User: The target is AGD1, an ADP-ribosylation factor GTPase-activating protein from Arabidopsis thaliana: MHFAKLDDSPMFRQQMQSMEESAELLRLRCLRFYKGCRKYTEGLGEGYDADIGFVNALESFGGGHNDPVCVAFGGPVMTKFTIALREIGTYKEVLRSQVEHMLSDRLLQFVNGDVHEVKEARKRFDKATITYDQAREKYLSLRKSTRLDVAATIEEDLHSARTTFEQARFHLVSALSNAESKKRFEFLEAVSGTMDAHLRFFKQGYELLHQMEPFINQVLAYAHQ

The starting design is an antibody Fv: VH: EVQLQESGPGLVKPSETLSLTCTVSGGSISDYYITWIRQPPGKGLEWMGTIYTSGTVNYNTAVQSRVTISVDTSKNQFSLKLSSVTAADTAVYYCARHETDSSGAFDIWGQGTMVTVSS VL: DIVMTQTPLSLSVTPGQPASISCRSSQSLLFGSGKTELEWYLQKPGQSPQLLIYKVSNRFSGVPDRFSGSGSGTDFTLKISRVEAEDVGVYYCMQYLERPYTFGQGTKLEIK

How does it sit on the target?

Expert: It has no reliable placement, so its contacts are unknown. All structures and outcomes here are computed rather than measured, and real binding may differ. Numbering runs sequentially along each chain, not by an antibody scheme. Each round modifies the best design so far, the template.

User: Round one is heavy Y52V in CDR-H2, where Tyr52 has no established contacts. Does it loosen the hold on the target?

Expert: Yes, the predicted hold is reduced, and the template stays. Neither version has a dependable pose, so contacts cannot explain why.

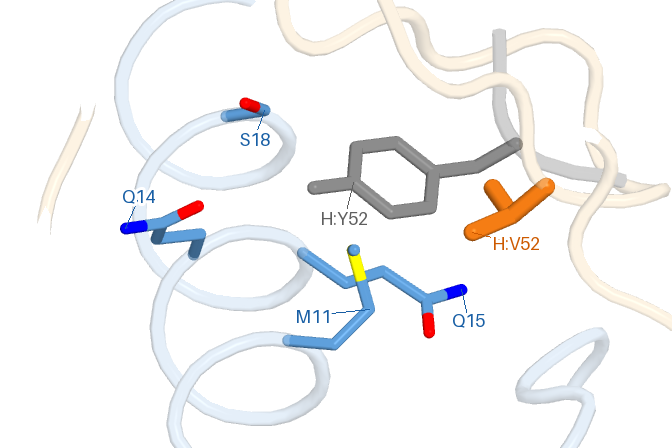
Heavy Y52V, with the old side chain gray, the new one orange, and target Met11, Gln14, Gln15 and Ser18 blue. Only one of the repeated predictions is pictured each time, with dashes for its possible hydrogen bonds; some don't hold up in repeat predictions, and the text doesn't count them.

User: Round two pairs heavy S103R in CDR-H3 with light E37L in CDR-L1, again with no known contacts. Is that likely to harm binding?

Expert: Yes, it is predicted to be harmful, and both swaps are dropped. The placement stays uncertain, as does the cause.

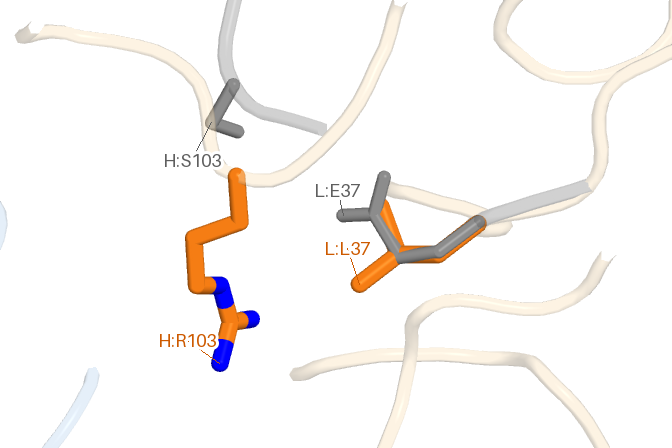
Light E37L and heavy S103R, with the old binder laid onto the new pose.

User: Round three combines light G32S in CDR-L1 and light L97I in CDR-L3, where neither old residue has a known partner. Where does it land relative to the template?

Expert: Above it in the predictions, so both swaps carry forward. A defined pose appears: light Ser32 grazes target Arg136, and the backbone of light Ile97 hydrogen-bonds to target Gln14. Isoleucine branches close to the backbone and may steady that loop, though neither swap is tested alone.

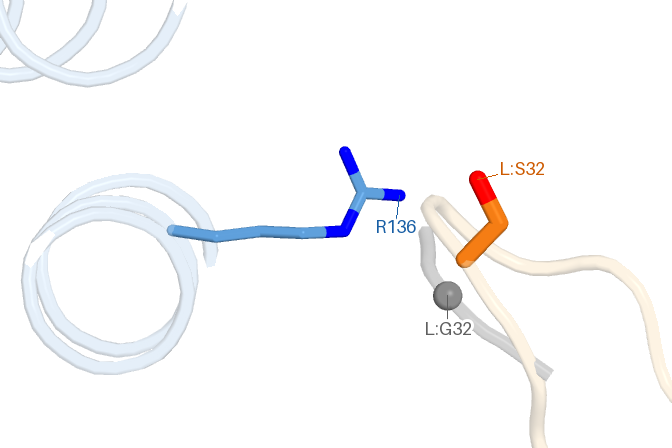
Light G32S beside target Arg136.

User: Round four is heavy V57S in CDR-H2 with light I97Y. Through their backbones, heavy Val57 hydrogen-bonds to target Ser18 and light Ile97 to target Gln14. Could this boost binding?

Expert: No, predicted binding falls sharply, and the template stands. No reliable pose remains. Both swaps remove beta-branched side chains that may hold those backbones in position.

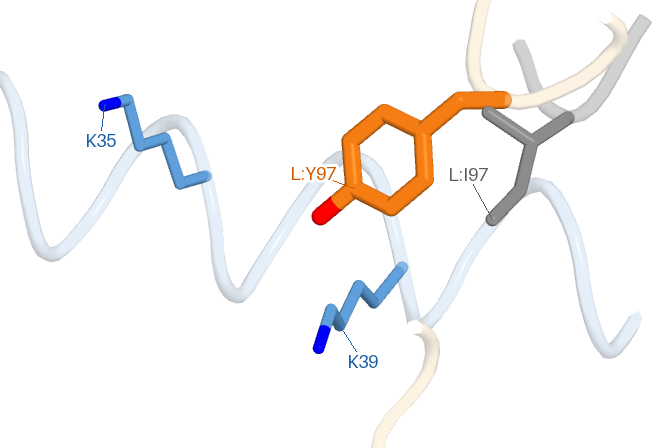
Light I97Y with target Lys35 and Lys39, the old binder overlaid on the new pose.

User: Round five tries heavy D31F in CDR-H1 and heavy V57R. Asp31 just brushes target Ala4, and Val57 has its bond to target Ser18. Does this variant bind more tightly?

Expert: No, less tightly in the prediction, so it is set aside. Heavy Phe31 only skims target Ala4 and Lys5, and heavy Arg57 skims target Ser18. Heavy Tyr52, Asn58 and Glu99 gain polar contacts with target Met11, Gln14 and Lys5, respectively. However, heavy Tyr33 leaves target Ala4, heavy Tyr52 leaves target Ser18, and heavy Thr53 loses its bond to target His2. The larger residues may shift the interface while adding little themselves.

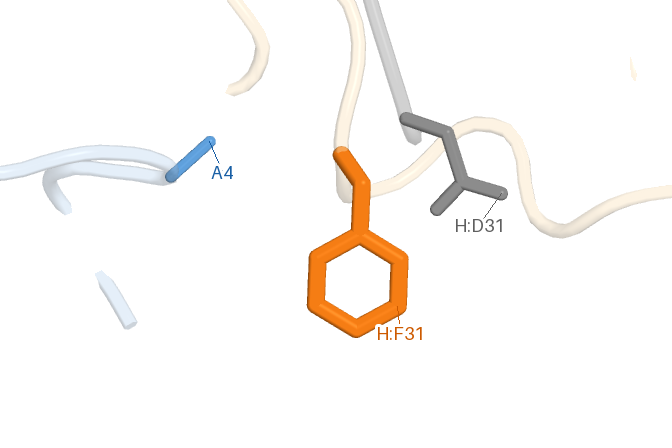
Heavy D31F beside target Ala4.

User: Round six is heavy T53N in CDR-H2 with light I97L. Heavy Thr53 hydrogen-bonds to the backbone of target His2, and light Ile97 to target Gln14. Is the hold reduced?

Expert: Yes, the predicted hold is much weaker, and neither swap stays. The pose becomes uncertain. Asparagine may not reproduce threonine's bonding geometry, or restoring leucine may unsettle CDR-L3.

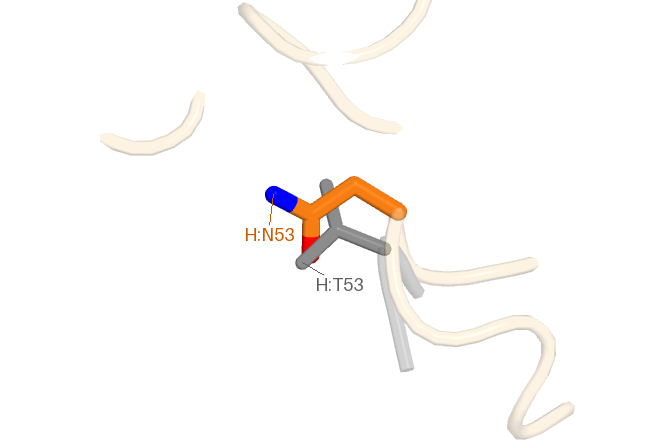
Heavy T53N, with the old binder superimposed on the new pose.

User: Round seven pairs light I97L with heavy Y33R in CDR-H1. Tyr33 rests against target Ala4, Met11 and Gln15 and hydrogen-bonds to that glutamine. Is this likely to be harmful?

Expert: Yes, it is predicted to be very harmful, leaving the template unchanged. There is no trustworthy pose. Flexible, charged arginine may replace the ring poorly, but light I97L could also be responsible.

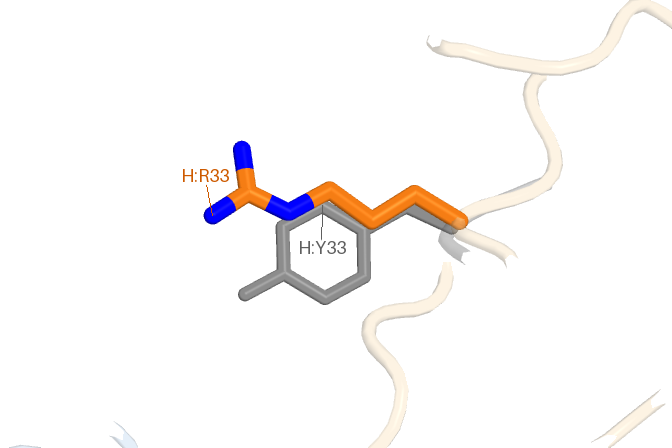
Heavy Y33R, with the old binder laid onto the new pose.

User: Round eight puts light I97L with heavy S54D in CDR-H2, where Ser54 lies against target His2. Where does that land?

Expert: Far below the template in the predictions, so it is dropped. Again the placement is unresolved. Burying aspartate's charge may be costly, but every variant restoring light Leu97 fares similarly, so that shared swap could explain them all.

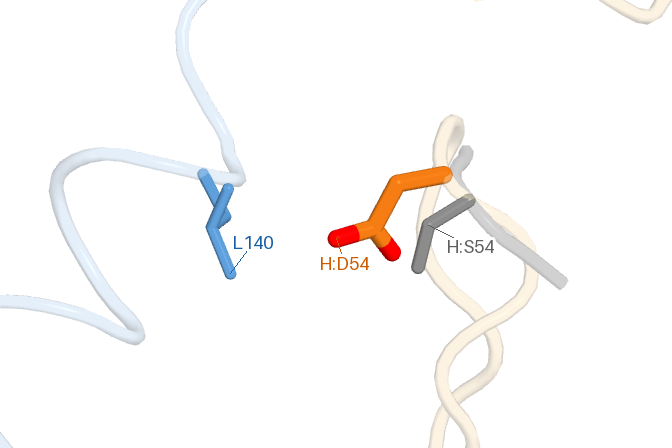
Heavy S54D with target Leu140, the old binder overlaid on the new pose.

User: Round nine is heavy V57T with light E37Y. Heavy Val57 bonds to target Ser18, and light Glu37 sits against target Pro10. Could these boost binding?

Expert: Yes, binding is expected to improve, and both join the template. Light Tyr37 lies against target Pro10, while heavy Thr57 only grazes target Ser18. Light Arg99 gains contact with target Gln14, and light Tyr96 leaves target Pro10. An aromatic ring plausibly suits proline better than a carboxylate does, and threonine preserves valine's branching, but the credit cannot be divided.

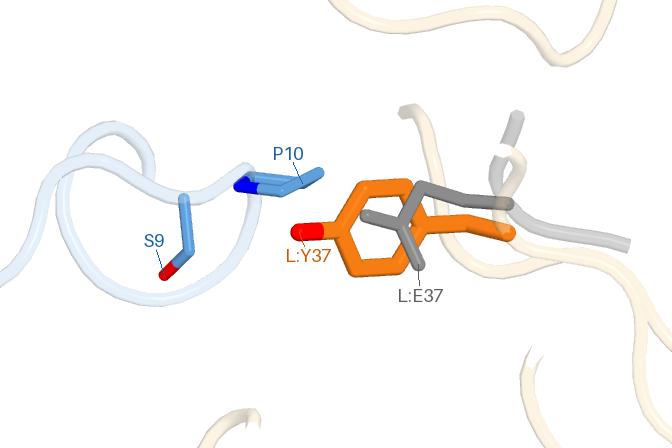
Light E37Y beside target Ser9 and Pro10.

User: Round ten combines heavy T56K in CDR-H2 with light Y37E. Heavy Thr56 hydrogen-bonds to target Ser18 and nestles against it and Met19, while light Tyr37 covers target Pro10. Is binding tighter?

Expert: No, it is modelled as far weaker, and the template is kept. No dependable pose survives. Lysine may be too long for threonine's niche, and losing the ring over the proline may add to the cost.

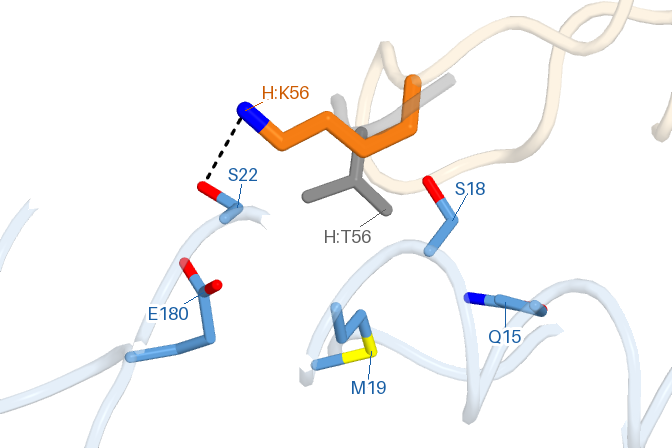
Heavy T56K with target Gln15, Ser18, Met19, Ser22 and Glu180.

User: Round eleven is light R99V alone, in CDR-L3. Arg99 leans on target Gln14 and forms a salt bridge with target Glu21. Does the swap reduce the hold?

Expert: No, the predicted hold becomes firmer, making this the template. Light Val99 still meets target Gln14, without the salt bridge, and heavy Asp101 and light Tyr37 now contact target Met11. An exposed salt bridge often contributes little, and compact valine may let neighboring loops settle closer.

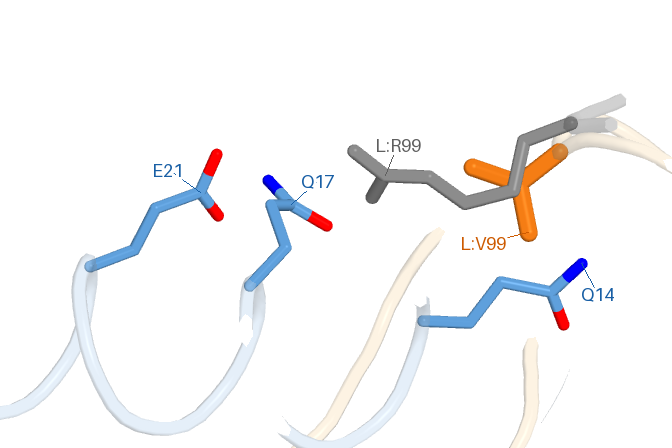
Light R99V with target Gln14, Gln17 and Glu21.

User: Round twelve is heavy Y52H with heavy T56I. Tyr52 spans target Gln14, Gln15 and Ser18. Thr56 bonds to target Ser18 and also touches Met19 and Ser22. Is harm likely?

Expert: Yes, the predicted harm is large, and neither is kept. Heavy His52 retains only target Gln15, and heavy Ile56 only target Met19. Heavy Thr53 loses its hydrogen bonds to target His2 and Gln15, and heavy Ser54 its bond to His2, despite new contacts with target Met1, Ala4 and Lys5. The smaller ring and missing threonine hydroxyl may together disrupt the CDR-H2 network.

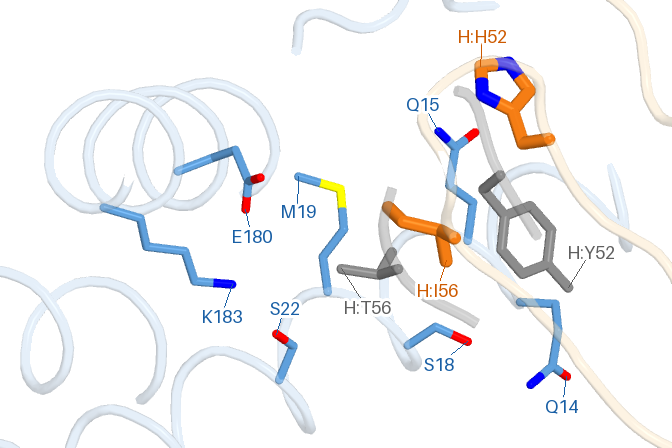
Heavy Y52H and T56I with target residues including Gln14, Gln15, Ser18, Met19 and Ser22.

User: Round thirteen is light F31R in CDR-L1. Phe31 lies across target Asp8, Ser9, Pro10 and Arg13. Where does this variant land?

Expert: Far below the template in predicted binding, so phenylalanine stays. Light Arg31 keeps contact with target Pro10 but brings positive charge near target Arg13. Heavy Asp101 and light Tyr37 leave target Met11, and light Ile97 leaves Pro10. Repulsion and lost aromatic contact probably outweigh gains elsewhere with target Met1, Met11 and Asp133.

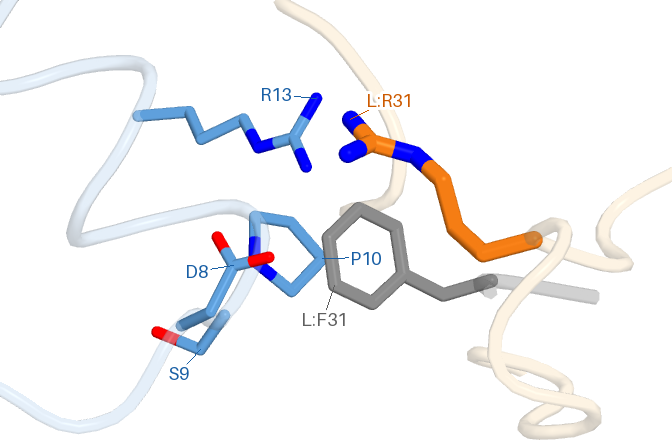
Light F31R with target Asp8, Ser9, Pro10 and Arg13.

User: Round fourteen pairs heavy D31L with heavy T56Y. Asp31 brushes target Ala4, while Thr56 bonds to target Ser18 beside Met19 and Ser22. Could this boost binding?

Expert: No, expected binding drops steeply, and the template holds. The placement is no longer reliable. Tyrosine may crowd threonine's site, consistent with the lysine and isoleucine results, although each comes with a second swap.

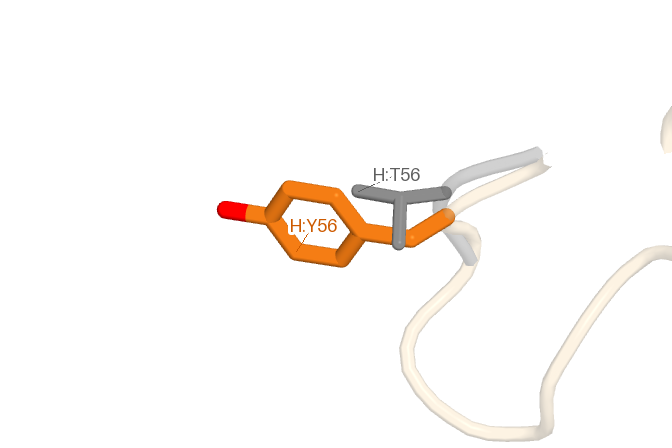
Heavy T56Y, with the old binder superimposed on the new pose.

User: Which design is best overall?

Expert: The round eleven template, carrying heavy V57T and light G32S, E37Y, L97I and R99V. Its predicted binding is far better than the start's, with moderate confidence in the interface. Its sequence is: VH: EVQLQESGPGLVKPSETLSLTCTVSGGSISDYYITWIRQPPGKGLEWMGTIYTSGTTNYNTAVQSRVTISVDTSKNQFSLKLSSVTAADTAVYYCARHETDSSGAFDIWGQGTMVTVSS VL: DIVMTQTPLSLSVTPGQPASISCRSSQSLLFSSGKTYLEWYLQKPGQSPQLLIYKVSNRFSGVPDRFSGSGSGTDFTLKISRVEAEDVGVYYCMQYIEVPYTFGQGTKLEIK

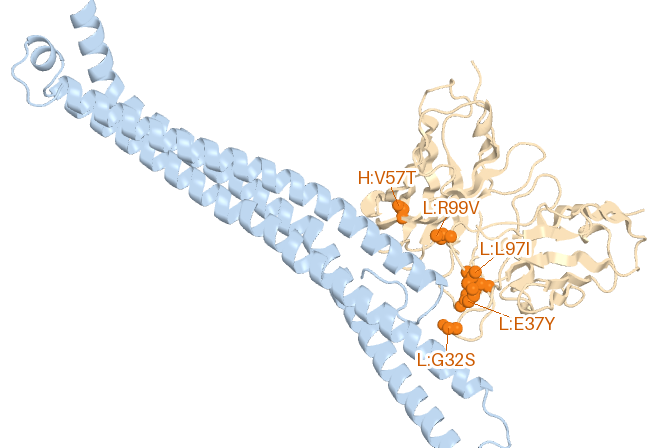
The final complex, with the target pale blue, the binder pale orange, and side chains that differ from the start as orange spheres.

User: What does this target want from a binder?

Expert: The predictions favor a hold on its N-terminal loop and the adjoining helix. Around target Pro10 and Met11, they favor aromatic surfaces: light Phe31, Tyr37 and Tyr96, supported by heavy His98 and Asp101. Target Gln14 takes hydrogen bonds from light Tyr101 and the backbones of light Tyr96 and Ile97, while heavy Asn58 bonds to its backbone. Branched, nonpolar side chains suit this area: valine at light 99 and, less certainly, isoleucine at light 97.

Along target His2, Gln15, Ser18 and Met19, they favor the rings of heavy Tyr33 and Tyr52 and the small hydroxyl-bearing heavy Thr53, Ser54 and Thr56.

Single swaps argue against arginine at light 31 or 99 and valine at heavy 52. Paired swaps suggest, more tentatively, avoiding leucine or tyrosine at light 97 and bulky or charged replacements for the small residues of CDR-H2.